User: The target is peptide methionine sulfoxide reductase MsrA from Alphaproteobacteria.

Target sequence: MQSIYLAGGCFWCTEAIFNQVKGINKIIPGYIGGKTPNPTYNMICNGNTGHAEAIECNFDEKIISLDDILEIFFSTHDPTQLNGQGNDIGTQYRSAIFCSTKLQKNKVDKFINSIQSNYVKKIVTEVKYGETFFKAEEYHFDYFKKNSNVPYCEIVIKPKLEKLKLIHGNKCNKF

Starting nanobody, numbered sequentially along the chain: DVQLVESGGGLVQPGGSLRLSCAASESISRFQYMAWYRQGPGEQRELVAVIIKSGTANYADSVKGRFTISRDNAKNMVYLLMSNLRPEDTAVYYCNRGDLDPWGQGTQVTVSS

The two are predicted to dock like this:
């Protein structure tokens, strides 16, 4: 079991994507990479905590590799948009990966270098290790599952899930 | 920059067939996947078909069984064979390597009696 922390825009999106992936033991939405201790969602939305919205992704290396996780992550958001994701603007929506160890960080850096040629613009994903993760408020947990008919889920999340199904369906639970 | 040129669209009757082509300026064999998208009037661009580097093809439910994606790596071409076309398939069709800039101009498919 390893943990990795993935920030690919609004954590409702990232949570919905990785909830479909085989080999993921636990997913927890939260905040990481900033200086403010014990941040609340309202503090994050004000945009000056330095934290990104992210998920803690605990995965079974026997079932899914780190490279598979990274392939899914980078194919389901825009890693070239600075301090935002689509129409979600702010440092809390930035592309970032926070690693559990320096070894994991080195593997992530290597992976990014290997995929850069797929992009016209530079990948701007922040990559760090040793950052403290703060669990989000309970009402954020399983947001897409509980709220799939709201406009954000229909317009933003469902298209990402369709992309996940078509590109990575063999790595996913049944849809 | 990868340039993409879509062609083969046109006006067709319901139940008809079209074959779309996508010419790429670079070798497509190095990309993890190639895809076809479509965008109807006032709609978001939607993913309709994917062909993965391994050769596996996958389809959105709305086109499954009617559309076939293929590629010819030697010619840097991606194709979409569309059959049993319906009015709701009317859209501008685009190829892309994963919802990434740049996009081509697309090719218009109009299904009308």
């Amino acid at each position: 079991m390893q943990s990795i922390y993935l920030a690919g825009g609004c954590f409702w999106c990232t949570e919905a994507i990785f909830n479909q992936v085989k080999g993921i033991n636990k997913i927890i939405p939260g905040y990481i990479g900033g200086k403010t201790p014990n941040p609340t969602y309202n503090m994050i939305c004000n945009g000056n905590t330095g934290h990104a919205e992210a998920i803690e992704c605990n995965f079974d290396e026997k079932i899914i590799s780190l490279d598979d996780i990274l392939e899914i992550f980078f194919s389901t958001h825009d890693p070239t948009q600075l301090n935002g994701q689509g129409n979600d603007i702010g440092t809390q929506y930035r592309s970032a990966i926070f690693c559990s160890t320096k070894l994991q960080k080195n593997k992530v850096d290597k992976f990014i270098n290997s995929i850069q040629s797929n992009y016209v613009k530079k990948i701007v994903t922040e990559v760090k290790y040793g950052e403290t993760f703060f669990k989000a408020e309970e009402y954020h947990f399983d947001y897409f599952k509980k709220n799939s008919n709201v406009p954000y889920c229909e317009i933003v999340i469902k298209p990402k899930l369709e992309k996940l199904k078509l590109i990575h369906g063999n790595k996913c639970n049944k849809f | 920059d990868v340039q993409l040129v879509e062609s083969g669209g046109g006006l067709v009757q319901p139940g008809g067939s079209l074959r779309l082509s996508c010419a790429a300026s670079e070798s497509i064999s190095r990309f993890q996947y190639m895809a076809w998208y479509r965008q109807g009037p006032g709609e978001q661009r939607e993913l309709v078909a994917v062909i993965i580097k391994s050769g596996t093809a996958n389809y959105a439910d709305s086109v499954k069984g009617r559309f076939t994606i293929s590629r010819d790596n030697a010619k840097n071409m991606v194709y979409l064979l569309m059959s049993n076309l319906r009015p709701e398939d009317t859209a501008v069709y685009y190829c892309n390597r994963g919802d990434l800039d740049p996009w081509g101009q697309g090719t218009q498919v109009t299904v009308s009696s």

Advisor: All structures and binding effects discussed here are predicted, not measured.

User: What does Y33M+R97N do to the nanobody?

Advisor: Tyr33 in CDR1 rests against the target's Ile167, and Arg97 in CDR3 hydrogen-bonds to the backbone of target Asn118. Predicted affinity falls sharply. No reliable pose emerges, and losing either contact could be responsible.

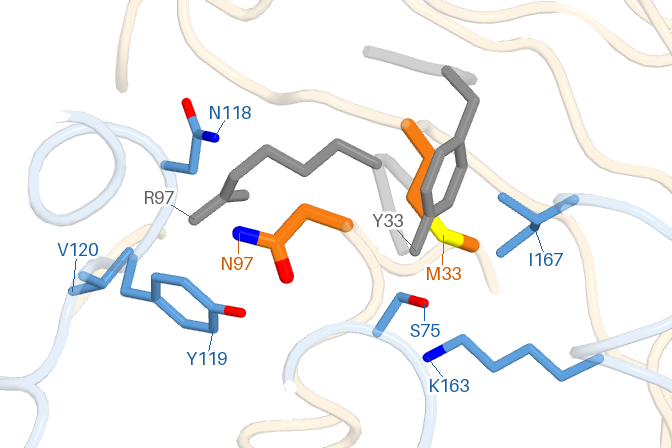
Y33M+R97N near Asn118 and Ile167, with old side chains gray, new ones orange and target residues blue. Dashes in these pictures mark polar contacts in a single prediction; the description keeps to bonds found in a majority of the models.

User: What about I52Y?

Advisor: Ile52 in CDR2 grazes the target's Leu166 and Ile167. Predicted binding is much weaker. The nanobody's placement becomes uncertain, perhaps because the ring is too bulky here.

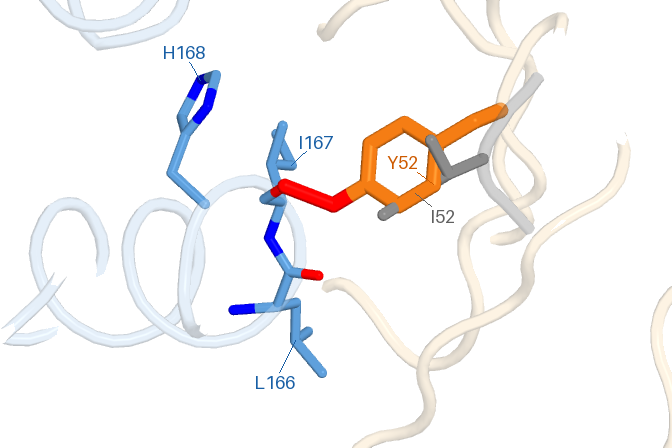
I52Y beside target Leu166, Ile167 and His168.

User: And V50L+Y59I?

Advisor: In CDR2, Val50 sits against the target's Leu166 and Ile167, while Tyr59 brushes Leu166. Predicted affinity is lower. There is no dependable pose; leucine may crowd a snug contact, but neither change is isolated.

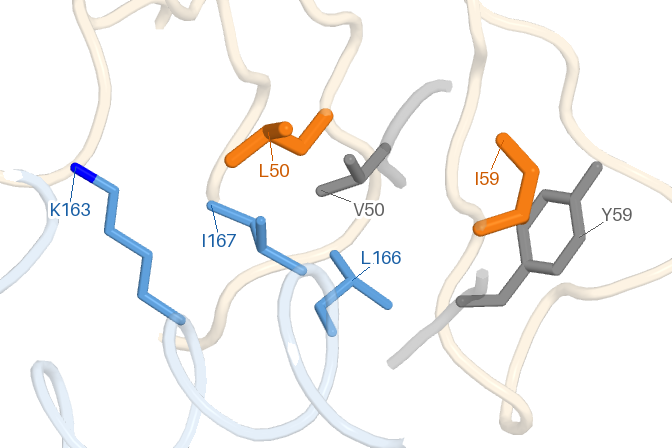
V50L+Y59I near target Lys163, Leu166 and Ile167.

User: How does Y59W fare?

Advisor: Tyr59 only just reaches target Leu166. The modelled interaction gets weaker. Tryptophan touches Leu166 just as lightly, and binder Ile52 gains packing against target Ile167, so the contacts do not explain the loss.

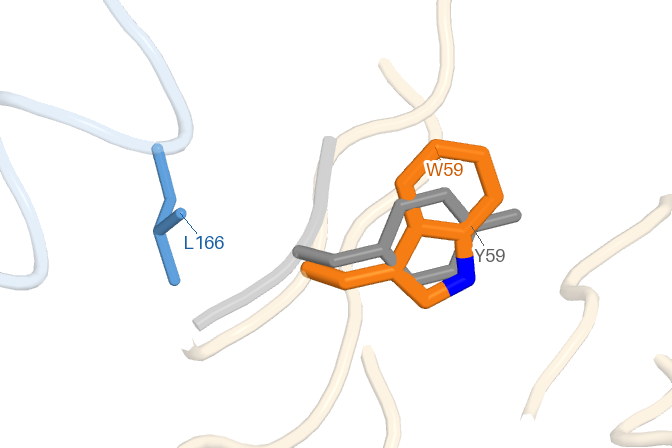
Y59W beside target Leu166.

User: What happens with G98Y+D101N?

Advisor: In CDR3, the Gly98 backbone hydrogen-bonds to target Lys163, and Asp101 skims target Val120. Predicted affinity is far lower. No clear binding arrangement remains, possibly because the added ring or lost charge disturbs the loop.

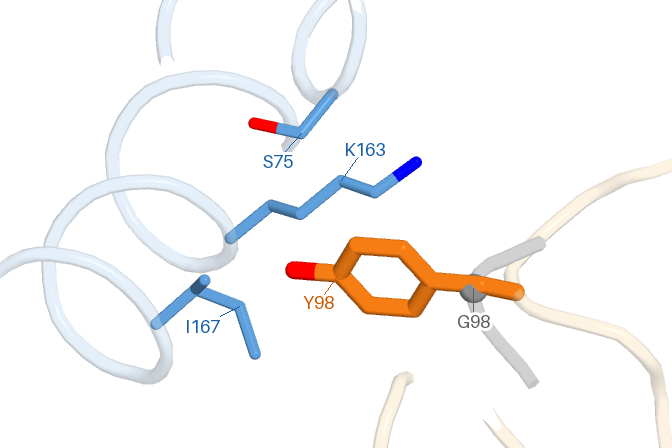
G98Y near target Ser75, Lys163 and Ile167.

User: And Y33W+V50F?

Advisor: Tyr33 and Val50 both lie against target Ile167, with Val50 also meeting Leu166. The modelled interaction gets much weaker. The pose is unreliable, and two larger side chains may overfill the space around this hydrophobic patch.

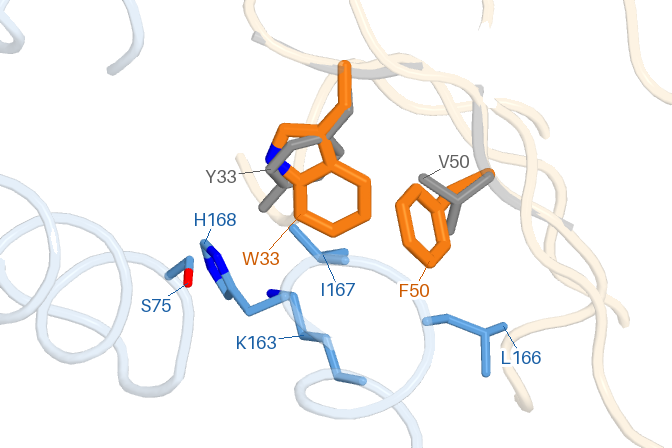
Y33W+V50F laid onto the earlier pose, near target Leu166 and Ile167.

User: What does Y59F do?

Advisor: Tyr59 has only its glancing contact with target Leu166. Predicted affinity is essentially unchanged, so the starting nanobody remains the best design so far. Phenylalanine keeps that contact, and binder Arg30 gains a hydrogen bond to the backbone of target Ser117. The tyrosine hydroxyl seems dispensable.

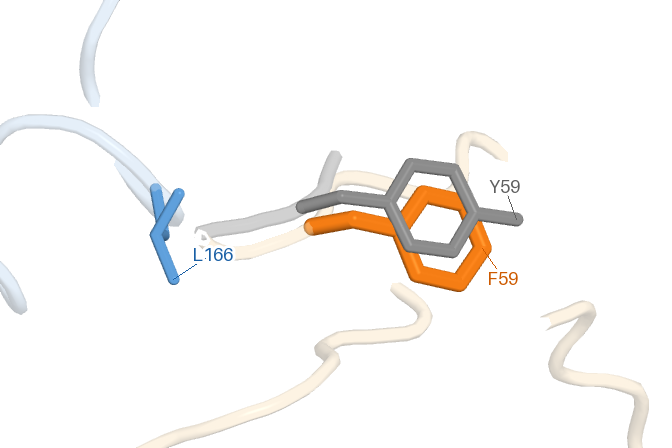
Y59F beside target Leu166.

User: How about L100T+D101E?

Advisor: In CDR3, Leu100 leans on target Tyr119, and Asp101 grazes target Val120. Predicted binding is weaker. Neither new residue keeps a lasting contact, and target Lys163 gains a salt bridge with binder Asp99 but loses its bond to Gly98. Lost leucine packing is a plausible cause, though Glu101 may contribute.

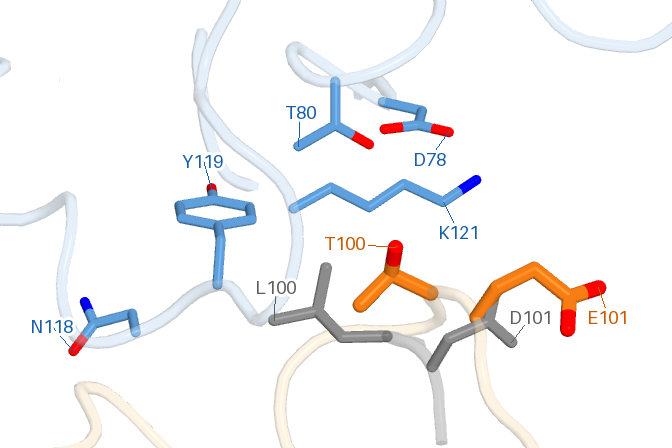
L100T+D101E near target Asp78, Tyr119 and Lys121.

User: And N58E+D99S?

Advisor: Asn58 in CDR2 lies against target Leu166 and hydrogen-bonds to its backbone; Asp99 in CDR3 brushes target Lys163. Predicted affinity falls steeply. The nanobody cannot be placed reliably. Glutamate cannot donate a hydrogen bond as asparagine does, which may matter alongside the change at 99.

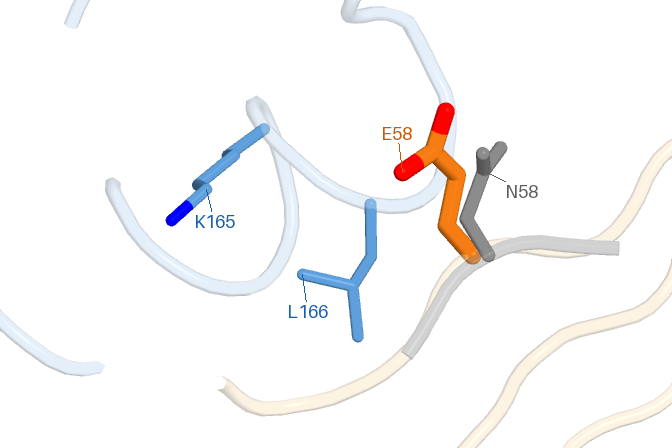
N58E laid onto the earlier pose, beside target Lys165 and Leu166.

User: What comes of R30N+F31H?

Advisor: In CDR1, Arg30 hydrogen-bonds to target Ser117, and Phe31 lightly touches target Asn118. Predicted binding is far weaker. No convincing pose appears; asparagine may lack the reach, or histidine may fit poorly.

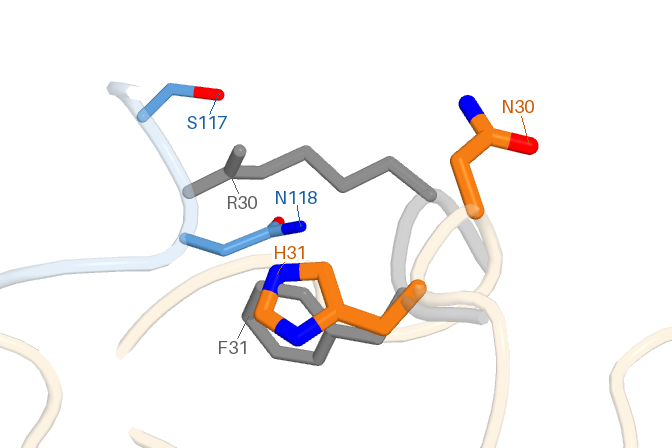
R30N+F31H laid onto the earlier pose, near target Ser117 and Asn118.

User: What about N58W+R97K?

Advisor: Asn58 and Arg97 hydrogen-bond to the target backbone at Leu166 and Asn118, respectively. Predicted affinity is much lower. The pose is uncertain, and either replacement could spoil the geometry of those bonds.

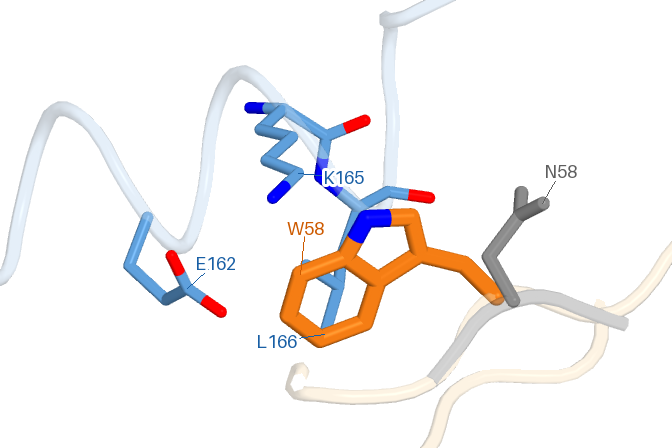
N58W laid onto the earlier pose, near target Glu162, Lys165 and Leu166.

User: And F31Q+R97G?

Advisor: Phe31 skims target Asn118, while Arg97 bonds to that residue's backbone. The modelled interaction gets far weaker. No trustworthy pose results, perhaps because glycine removes a contact and loosens CDR3, though Gln31 could share the blame.

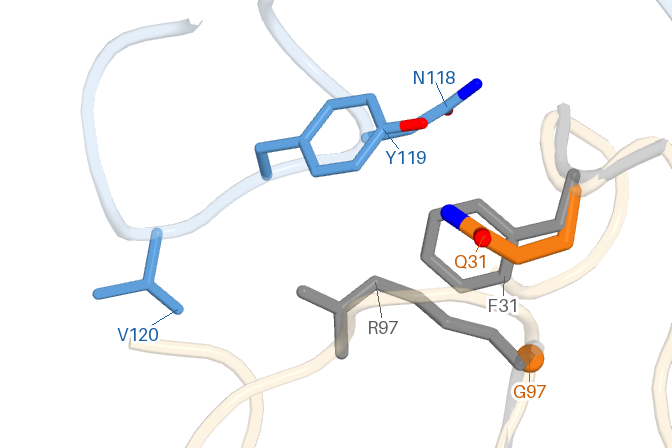
F31Q+R97G laid onto the earlier pose, near target Asn118, Tyr119 and Val120.

User: How does G98N+D99I do?

Advisor: Both positions meet target Lys163, Gly98 through a backbone hydrogen bond and Asp99 only faintly. Predicted affinity falls a long way. Placement is again unclear; losing glycine's flexibility or a negative charge near the lysine might explain it.

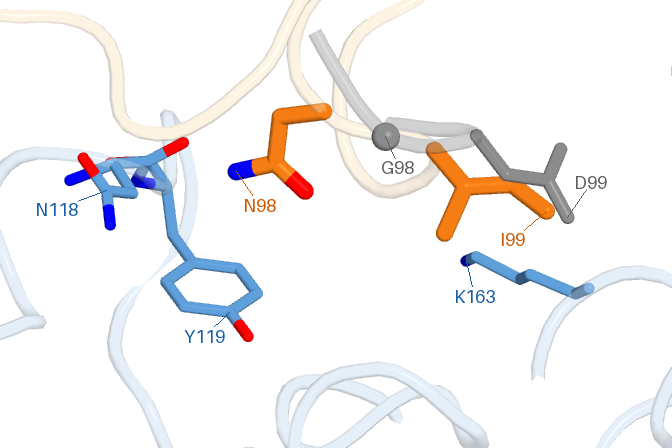
G98N+D99I laid onto the earlier pose, near target Tyr119 and Lys163.

User: What does Q32N do?

Advisor: Gln32 in CDR1 has no consistent contact with the target. Predicted affinity rises, making this the best design so far. Asn32 hydrogen-bonds to target Asn118, and binder Ile52 settles against target Ile167. The shorter side chain probably positions its amide better for that bond.

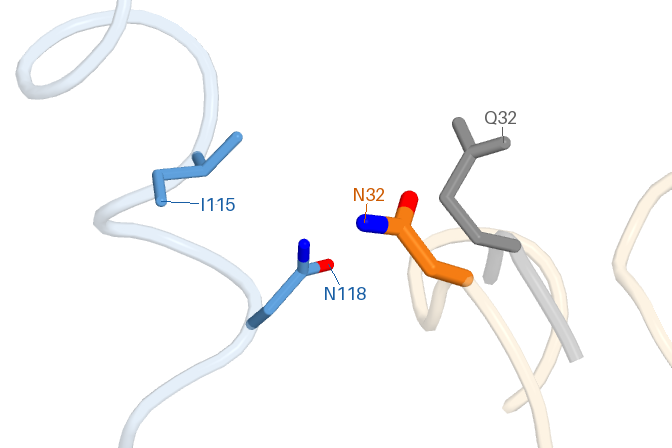
Q32N near target Ile115 and Asn118.

User: What about Y59S+G98L on top of that?

Advisor: Tyr59 brushes target Leu166, and the Gly98 backbone bonds to target Lys163. Predicted binding is stronger, and both changes are kept. Ser59 stays marginal, while Leu98 nestles against target Lys163 and Ile167. Binder Asn32 loses its bond to Asn118, and binder Tyr33 loses a hydrogen bond and packing with Lys163. The new nonpolar contact may outweigh these losses, although the trial does not separate the two changes.

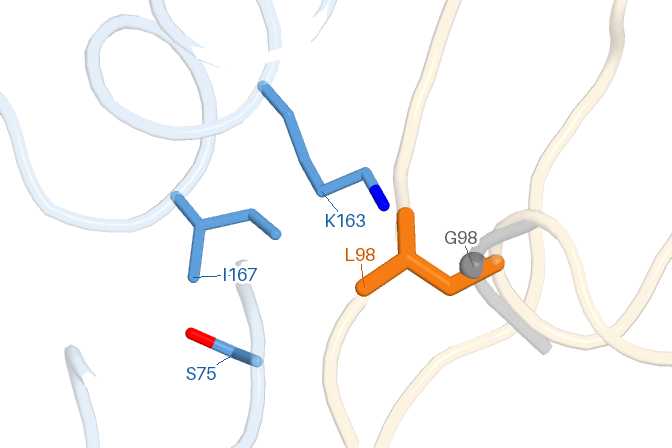
G98L near target Ser75, Lys163 and Ile167.

User: And N32H?

Advisor: Asn32 now only grazes target Asn118. Predicted affinity is far lower, so asparagine stays. His32 presses against Asn118 and bonds to it through its own backbone, while binder Arg30 gains bonds to the target backbone at Ser117 and Tyr119. These added contacts leave the loss unexplained.

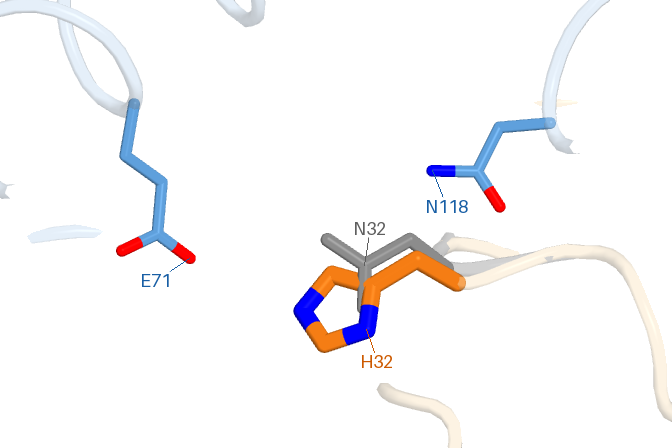
N32H near target Glu71 and Asn118.

User: How does S59G+R97M fare?

Advisor: Ser59 skims target Leu166, and Arg97 by now only brushes target Asn118, Tyr119 and Val120. The modelled interaction gets stronger, giving a new best design so far. Gly59 remains peripheral, while Met97 rests against Val120. A nonpolar chain plausibly suits valine better than a charged one, though glycine may also help.

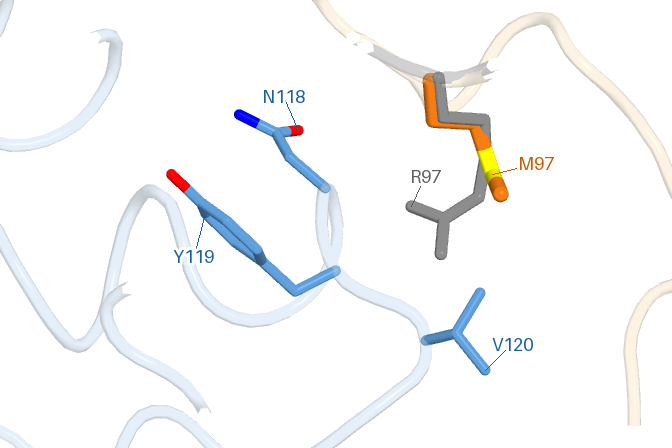
R97M near target Asn118, Tyr119 and Val120.

User: What happens with V50P+D99N?

Advisor: Val50 still sits against target Leu166 and Ile167, and Asp99 lightly touches target Lys163. Predicted binding is much weaker, and neither change is kept. No reliable pose is found; proline may distort the strand, or the lost charge may matter.

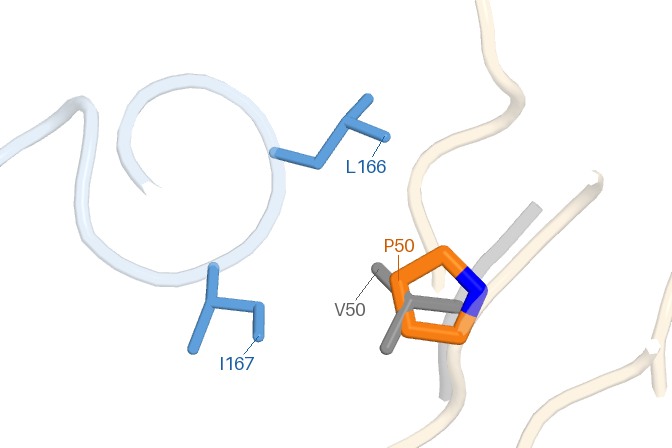
V50P beside target Leu166 and Ile167.

User: Which design is best overall?

Advisor: It carries Q32N+Y59G+R97M+G98L, with a confidently modelled interface and far higher predicted affinity than the starting nanobody.

Final sequence: DVQLVESGGGLVQPGGSLRLSCAASESISRFNYMAWYRQGPGEQRELVAVIIKSGTANGADSVKGRFTISRDNAKNMVYLLMSNLRPEDTAVYYCNMLDLDPWGQGTQVTVSS

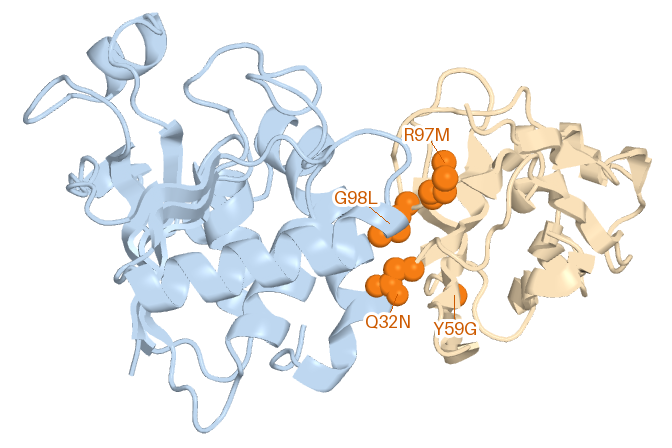
The final complex, with the target pale blue, the binder pale orange and side chains that differ from the start as orange spheres.

User: What does this target want from a binder?

Advisor: The predictions favor well-fitted nonpolar packing on two patches. On the target's helix, Lys163, Leu166 and Ile167 are covered by binder Tyr33, Leu47, Val50 and Leu98. On the target's loop, Val120 meets binder Asp1, Val2, Phe31 and Met97, while Tyr119 and nearby Asp78 meet binder Leu100.

Polar contacts surround this packing. Binder Arg30, Gln44 and Asn58 hydrogen-bond to the target backbone, and binder Asp61 forms a salt bridge with target Lys165, though no trial tests the framework positions. Asparagine is favored over glutamine or histidine at binder position 32, and small residues are accommodated at 59.

The predictions argue against tyrosine at binder position 52 and tryptophan at 59. With less certainty, because those changes come in pairs, they also disfavor tyrosine or asparagine at 98, and replacing Arg30, Phe31, Tyr33, Val50, Asn58, Asp99, Leu100 or Asp101.